The binder covers a patch on a bacterial Stage 0 sporulation protein A homolog where nonpolar helix side chains lie beside a proline-containing loop.

Target: MIDIYYVEDDENIARIVKEYLEQRSCRVSVFHTIAAAQKAFEGHVPAAALVDWNMPDGRGDSLCRWIRSRWKELPLIFLTVRGDSRDIVSGFENGADDYVVKPFELEVLYSRVRALLRRAGNVPEQYLSCDSVRLDQNRMMVFCGEEEITLSQSEYQLLLLLIRNKGKTVTRERILQQLWDSNGSYVNDNTLTVTMKRLREKLHNPSCIKTIRSFGYRMEDTL

Starting 63-residue minibinder: SFRRLYLVPLRKPGSKEVKWVVIEVQTEEEEREIRRLIALLKEDPDDEEAHRQMYELYKRIYQ

Predicted structure:
């Protein structure tokens, strides 16, 4: 499941694009203002962002610049009705990785998202692995060695987030916001601690999942 | 199945206002037509004949 933020003020366009992408293994969160998008980015960083040029509270290129100053490698696609060279140059100067000019075919947008994720190394592999732990993202199946492990949805999503970011620390704040705030639940660190404990127990207490004090958790190969 | 979705502008005759809609094309003839119109509108977003033809295509598909 590829997590995408889509910044678009037209509710009908946003719904159509969201539905199209969600049929293609994406989870799309739509924001109708730059301010709402910025608040969401502070709580959770998606795998890619789609940013429309014209927003009611500013220009999309200013959001792209804001995002790029904080997350240098986040894939960004700029959507615009302005296809002249000055608009394209401005988009790239403000940190966009690619652009799509309206009007367009929806498959072209998806193909550019997929291509950009591949170049950034964020394309989900069919199998993600860390030591003996394997995650088949397409089937939503988890294995430890040859044993299939049954996880709750929260445990699966926690494992997916960690294994996708293998070698990097994932902060507690990012985990809480990605896994629980999107459900509208009021949660705290205790919820994450219990979920992590259950995940570790089900995976037979693997050495590859590490607690990083004051920050969060990290999966990394130990063998 | 042959199902292609295009995000395109609609401008009613006599209006300067554009409404962005999705057109689902079902045939290769429709696809050739919409792709031609899209190319024209990318080159000149104010091409009045291209807008008229896009509106007529929309009506043929949905009315």
């Amino acid at each position: 499941m590829i997590d995408i933020y889509y910044v678009e003020d037209d509710e009908n366009i946003a719904r159509i694009v969201k539905e199209y992408l969600e049929q293609r293994s994406c989870r799309v969160s739509v924001f109708h203002t730059i301010a709402a998008a910025q608040k969401a980015f502070e709580g959770h960083v998606p795998a890619a962002a789609l940013v429309d040029w014209n927003m009611p509270d500013g220009r999309g290129d200013s959001l792209c610049r804001w995002i790029r100053s904080r997350w240098k490698e986040l894939p960004l696609i700029f959507l615009t009705v302005r296809g002249d060279s000055r608009d394209i140059v401005s988009g790239f100067e403000n940190g966009a990785d690619d652009y799509v000019v309206k009007p367009f075919e929806l498959e072209v947008l998806y193909s550019r998202v997929r291509a950009l994720l591949r170049r950034a190394g964020n394309v989900p592999e069919q199998y993600l692995s860390c030591d003996s732990v394997r995650l088949d993202q397409n089937r939503m199946m988890v294995f430890c060695g040859e044993e299939e492990i049954t996880l709750s949805q929260s445990e699966y999503q926690l494992l997916l987030l960690l294994i996708r970011n293998k070698g990097k620390t994932v902060t507690r704040e990012r985990i809480l916001q990605q896994l629980w705030d999107s459900n509208g639940s009021y949660v705290n660190d205790n919820t994450l601690t219990v979920t992590m404990k259950r995940l570790r127990e089900k995976l037979h207490n693997p050495s590859c999942i590490k607690t990083i004090r004051s920050f969060g958790y990290r999966m990394e190969d130990t063998l | 199945s042959f199902r292609r979705l295009y995000l395109v502008p609609l401008r009613k005759p006599g209006s300067k206002e554009v409404k962005w809609v999705v057109i689902e094309v079902q045939t290769e003839e429709e696809e050739r037509e919409i792709r031609r119109l899209i190319a024209l509108l990318k080159e000149d977003p104010d091409d009045e004949e291209a807008h008229r033809q896009m509106y007529e295509l929309y009506k043929r598909i949905y009315q």

The binder meets this patch with two strands and a helix, its first strand forming backbone hydrogen bonds with target Phe104 and Leu106. All structures and binding changes here are computed, not measured. Each trial edits the baseline, meaning the best design so far.

Trial 1. Binder Pro45, in a loop, grazes target Val81. Is p.Pro45Met predicted to improve on the baseline?

Prediction: No, roughly equal. Methionine rests against Val81, but this fuller contact seems to add little.

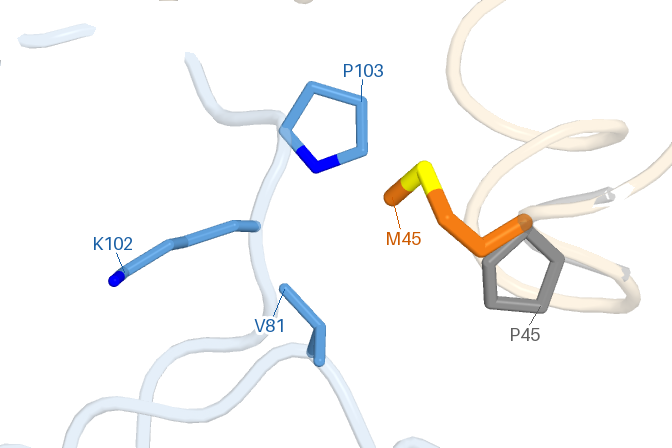
Binder p.Pro45Met near target Val81, Lys102 and Pro103, with the old side chain gray, the new one orange and target residues blue. In every panel, a dashed line is a polar contact in that particular model; only those that persist from model to model count as bonds in the text.

Trial 2. Binder Leu7, in the first strand, touches target Ile13, Lys102 and Phe104. Which way does p.Leu7Ile move predicted binding?

Prediction: Neither way. Isoleucine keeps the backbone hydrogen bond to target Phe104 and contacts Phe104 and Leu106. Although contacts elsewhere rearrange, either nonpolar isomer appears to serve.

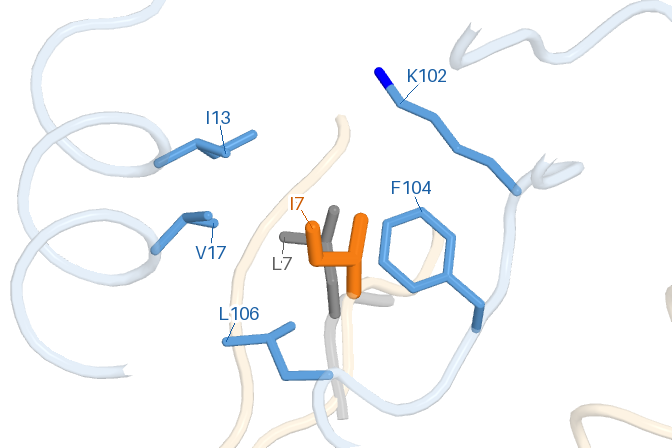
Binder p.Leu7Ile with target Ile13, Lys102, Phe104 and Leu106.

Trial 3. Consider p.Ile38Trp, which replaces a residue of the binder's first helix that sits against target Pro103. Does it raise, lower or preserve modelled binding?

Prediction: Lowers it sharply. The variant cannot be placed reliably on the target, so its contacts are unknown. The large indole ring probably lacks room beside the proline.

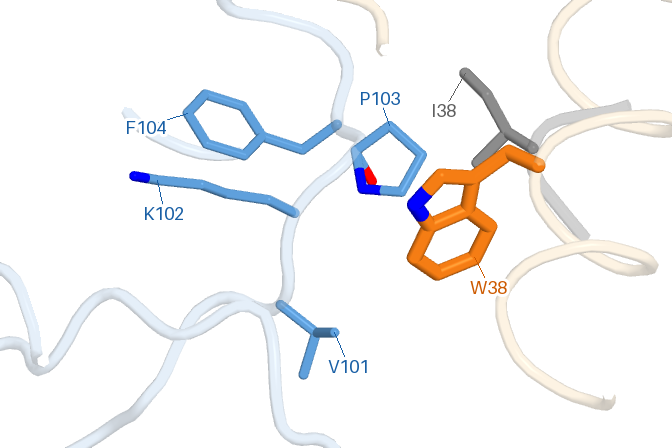
Binder p.Ile38Trp, overlaid on the baseline pose, with target Val101 to Phe104.

Trial 4. Binder Lys42, in the same helix, lies against target Val101 and Pro103. Does p.Lys42Gln leave predicted binding better or worse?

Prediction: Better, and the edit joins the baseline. The binder shifts, and glutamine hydrogen-bonds to the backbone of both residues while still touching Val101. Its neutral amide, able to donate and accept hydrogen bonds, likely suits this exposed backbone.

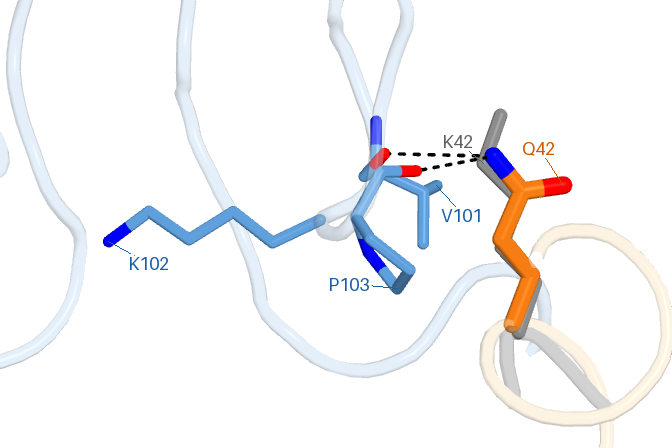
Binder p.Lys42Gln with target Val101 to Pro103, the old binder overlaid on the new pose.

Trial 5. Neighbouring binder Leu41 contacts target Pro103. What happens to predicted affinity with p.Leu41Trp?

Prediction: Affinity falls. Tryptophan reaches target Val81 as well as Pro103, but the binder moves and its Gln42 loses both hydrogen bonds to the target backbone. That loss plausibly outweighs the added packing.

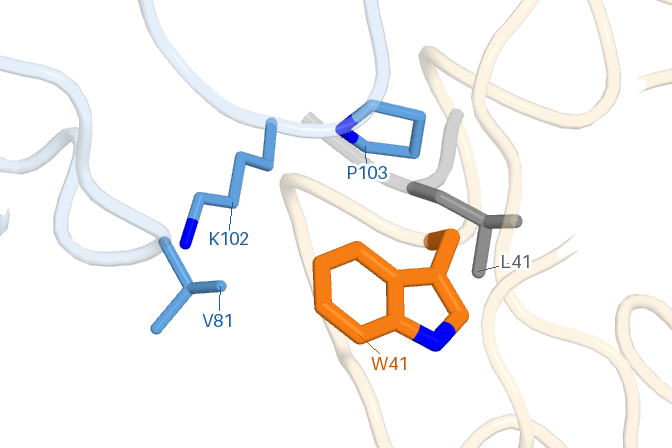
Binder p.Leu41Trp beside target Val81, Lys102 and Pro103.

Trial 6. Binder Val22, in the second strand, touches target Ile16. Is p.Val22Phe expected to outperform the baseline?

Prediction: No, about equal. The ring contacts target Ile13, Ile16, Val17 and Leu106, but the pose changes, and binder Leu5, Leu7 and Val8 part from target Tyr20, Ile16 and Pro103, respectively. Gains and losses may cancel.

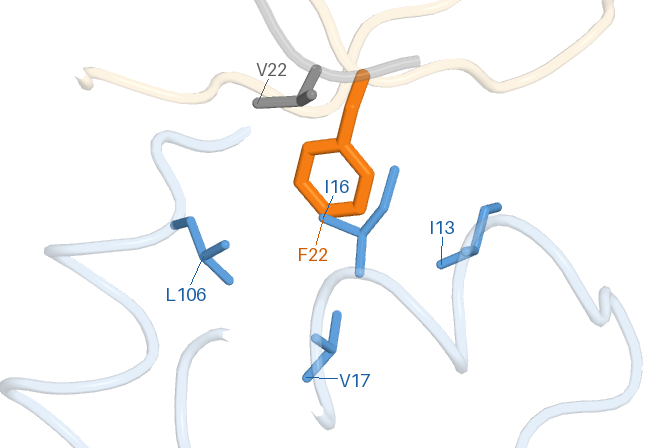
Binder p.Val22Phe among target Ile13, Ile16, Val17 and Leu106.

Trial 7. Binder Gln42 hydrogen-bonds to the backbone of target Val101 and Pro103. In which direction does p.Gln42Asp take computed binding?

Prediction: Steeply downward. The binder repositions, aspartate makes a backbone hydrogen bond with target Arg82 instead, and binder Leu41 leaves target Pro103. A shorter, negatively charged side chain that cannot donate hydrogen bonds is probably a poor substitute for the amide.

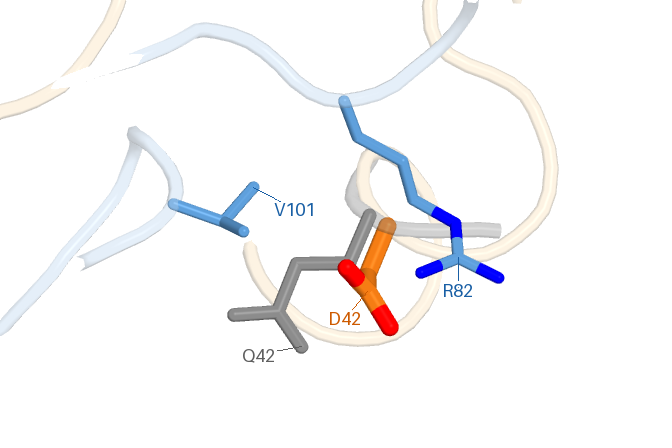
Binder p.Gln42Asp with target Arg82 and Val101, the old binder overlaid on the new pose.

Trial 8. Consider p.Trp20Leu, where the binder's second strand meets target Ile13, Lys102 and Pro103. Does it raise, lower or preserve predicted binding?

Prediction: Lowers it greatly. No dependable model of the complex emerges. Leucine is presumably too small to span the target's helix and loop as the broad indole does.

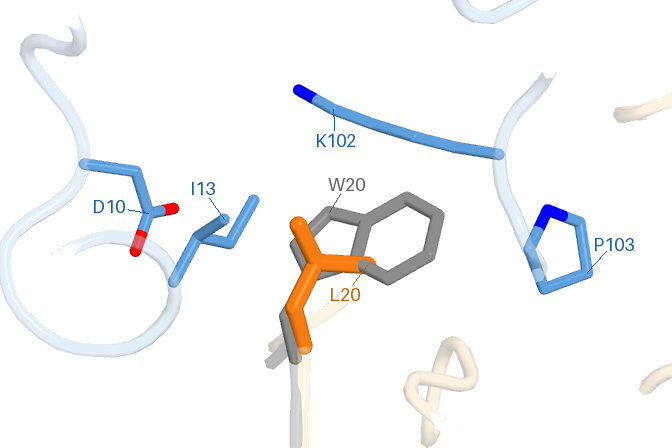
Binder p.Trp20Leu, overlaid on the baseline pose, with target Asp10, Ile13, Lys102 and Pro103.

Trial 9. Binder Val21, also in the second strand, only brushes target Ile16. Is modelled binding better or worse with p.Val21Met?

Prediction: Neither; it looks about equal. Methionine also just skims Ile16, suggesting that extra length finds little to grip. Binder Val8 loses contact with target Pro103 at no evident cost.

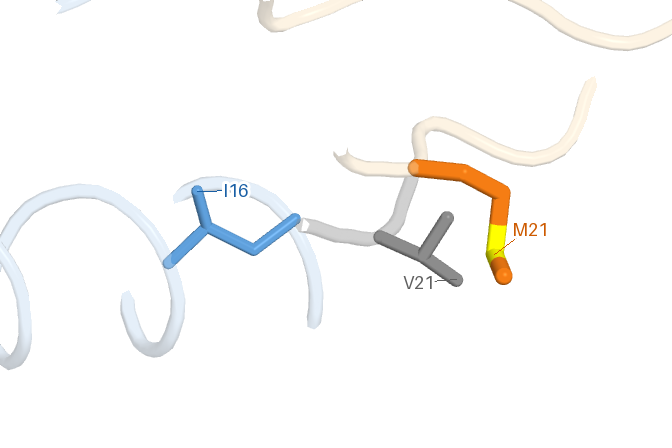
Binder p.Val21Met near target Ile16.

Trial 10. Binder Val22 rests on target Ile16. What becomes of expected affinity when p.Val22Tyr is introduced?

Prediction: Affinity falls. Tyrosine still touches Ile16, so the contacts do not explain the drop. Since phenylalanine is tolerated, the added hydroxyl may be hard to accommodate at the tip of a rigid ring.

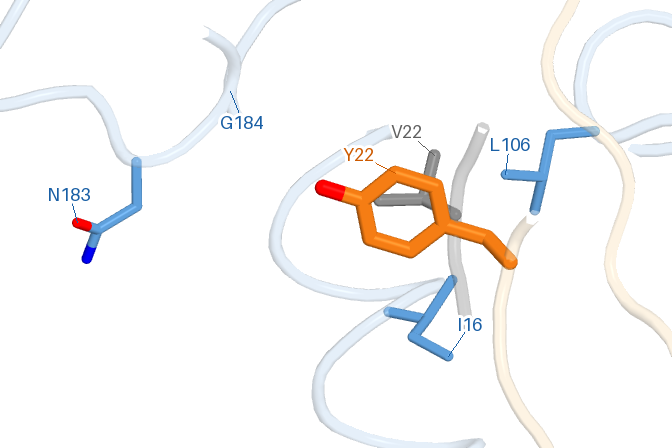
Binder p.Val22Tyr with target Ile16, Leu106, Asn183 and Gly184.

Trial 11. Ser1, at the binder's amino terminus, lightly touches target Thr150, Leu151 and Ser152. Is p.Ser1Asn a predicted improvement?

Prediction: No, much the same. The binder shifts and asparagine finds no consistent partner, which suggests that this end contributes little.

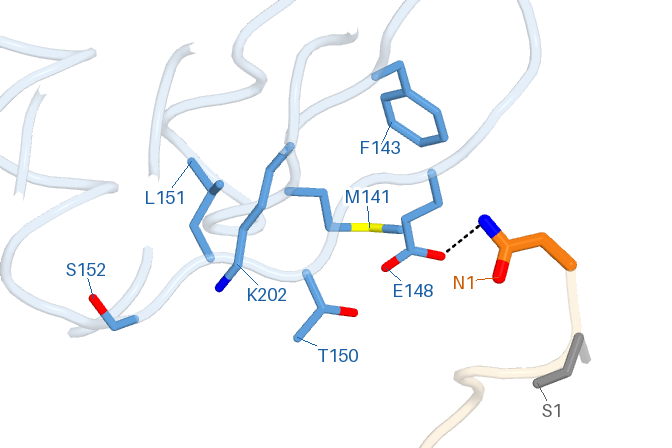
Binder p.Ser1Asn with target Thr150, Leu151, Ser152 and their surroundings.

Trial 12. Binder Val21 makes only glancing contact with target Ile16. Which way does predicted binding go with p.Val21Ile?

Prediction: No clear change. Isoleucine merely grazes target Asn12 and Ile16. As with methionine, the result fits a position on the fringe of the interface.

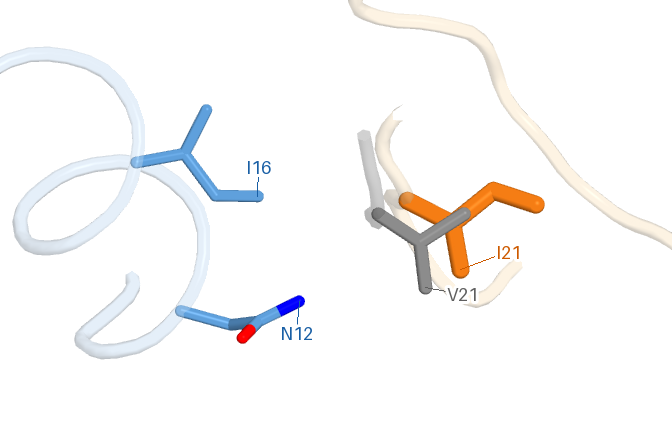
Binder p.Val21Ile near target Asn12 and Ile16.

Trial 13. Consider p.Ile38Tyr, at the binder helix position that presses on target Pro103. Does it raise, lower or preserve computed binding?

Prediction: Lowers it severely. As with tryptophan, there is no trustworthy bound arrangement. Together, the two results suggest a snug space that takes isoleucine but excludes large aromatic rings.

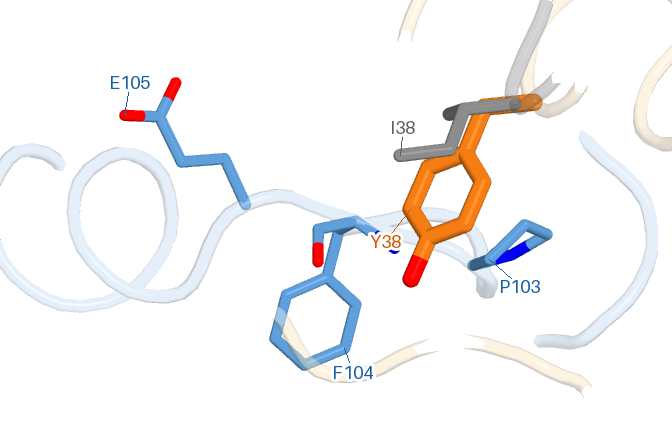
Binder p.Ile38Tyr, overlaid on the baseline pose, with target Pro103 to Glu105.

Trial 14. In the baseline, binder Val22 contacts target Ile16. Does p.Val22Gln make predicted binding better or worse?

Prediction: Better, so the edit is carried forward alongside binder Gln42. Glutamine lies against both target Ile16 and Leu106. Its slim, flexible chain may extend valine's reach without the rearrangement seen with phenylalanine, while placing its polar tip more freely than tyrosine can.

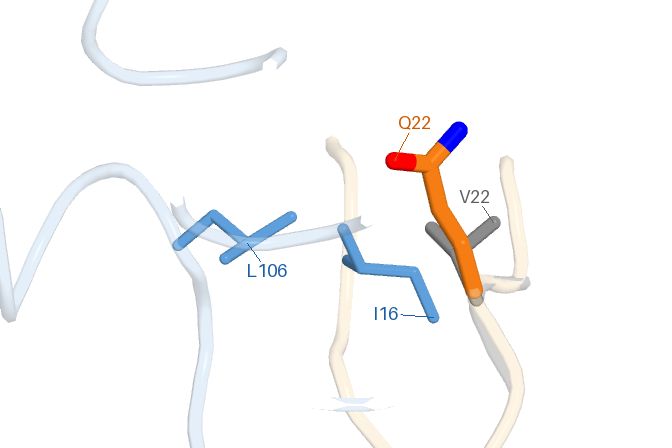
Binder p.Val22Gln beside target Ile16 and Leu106.

Trial 15. Binder Val8, in the first strand, sits against target Pro103. How does modelled affinity respond to p.Val8Phe?

Prediction: Affinity falls. Phenylalanine makes no lasting target contact, and the salt bridge from binder Arg35 to target Glu105 disappears. The ring probably fits poorly, and new packing by binder Arg4 and Leu7 apparently does not compensate.

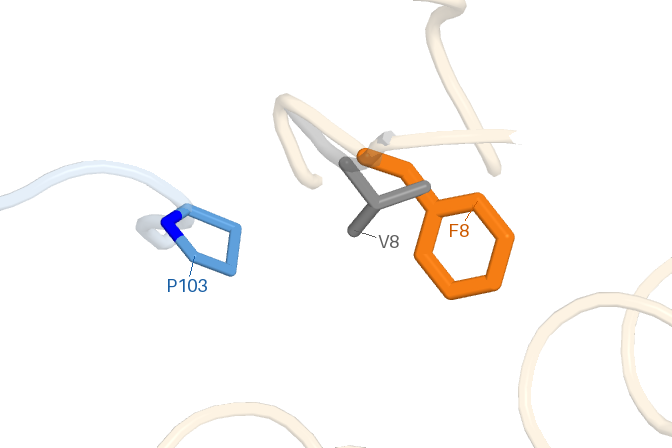
Binder p.Val8Phe with target Pro103.

Trial 16. Binder Glu31, in the first helix, has no stable contact with the target. Is p.Glu31Asp predicted to improve on the baseline?

Prediction: Yes, an improvement, and the edit is kept. Aspartate likewise has no stable partner, and binder Arg4 loses its salt bridge to target Glu105, so the contacts leave the gain unexplained. One possibility is that the shorter side chain holds its negative charge farther from Glu105.

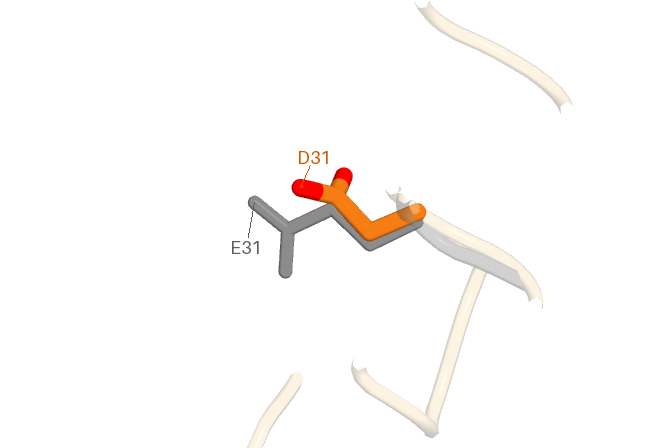
Binder p.Glu31Asp, with no target residue close enough to draw.

The best design of the series combines p.Val22Gln, p.Glu31Asp and p.Lys42Gln. It is predicted to bind far better than the start, with a confidently modelled interface.

Final sequence: SFRRLYLVPLRKPGSKEVKWVQIEVQTEEEDREIRRLIALLQEDPDDEEAHRQMYELYKRIYQ

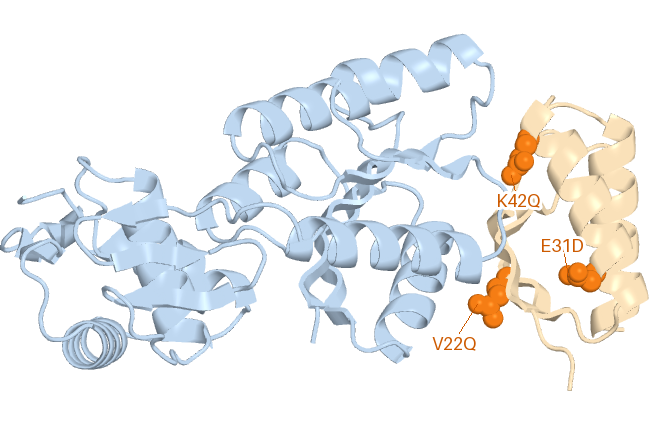
The final complex, with the target pale blue, the binder pale orange and side chains that differ from the start as orange spheres.

The predictions favor a binder whose Leu5 and Leu7 pair their backbones with target Leu106 and Phe104 while covering the nearby helix with nonpolar side chains. Isoleucine also serves at binder position 7. Around target Pro103, they favor compact nonpolar binder residues (Val8, Pro9, Ile38 and Leu41), with the broad ring of binder Trp20 bridging to target Ile13. Glutamine is preferred at binder position 42, where it hydrogen-bonds to the target backbone, and at position 22, where it reaches target Ile16 and Leu106. Aspartate is favored at binder position 31 for uncertain reasons, while positions 1, 21 and 45 appear indifferent to the edits tried.

In the binder, the predictions argue against large aromatics at positions 8, 41 and especially 38, tyrosine at 22, aspartate at 42, and shrinking Trp20 to leucine.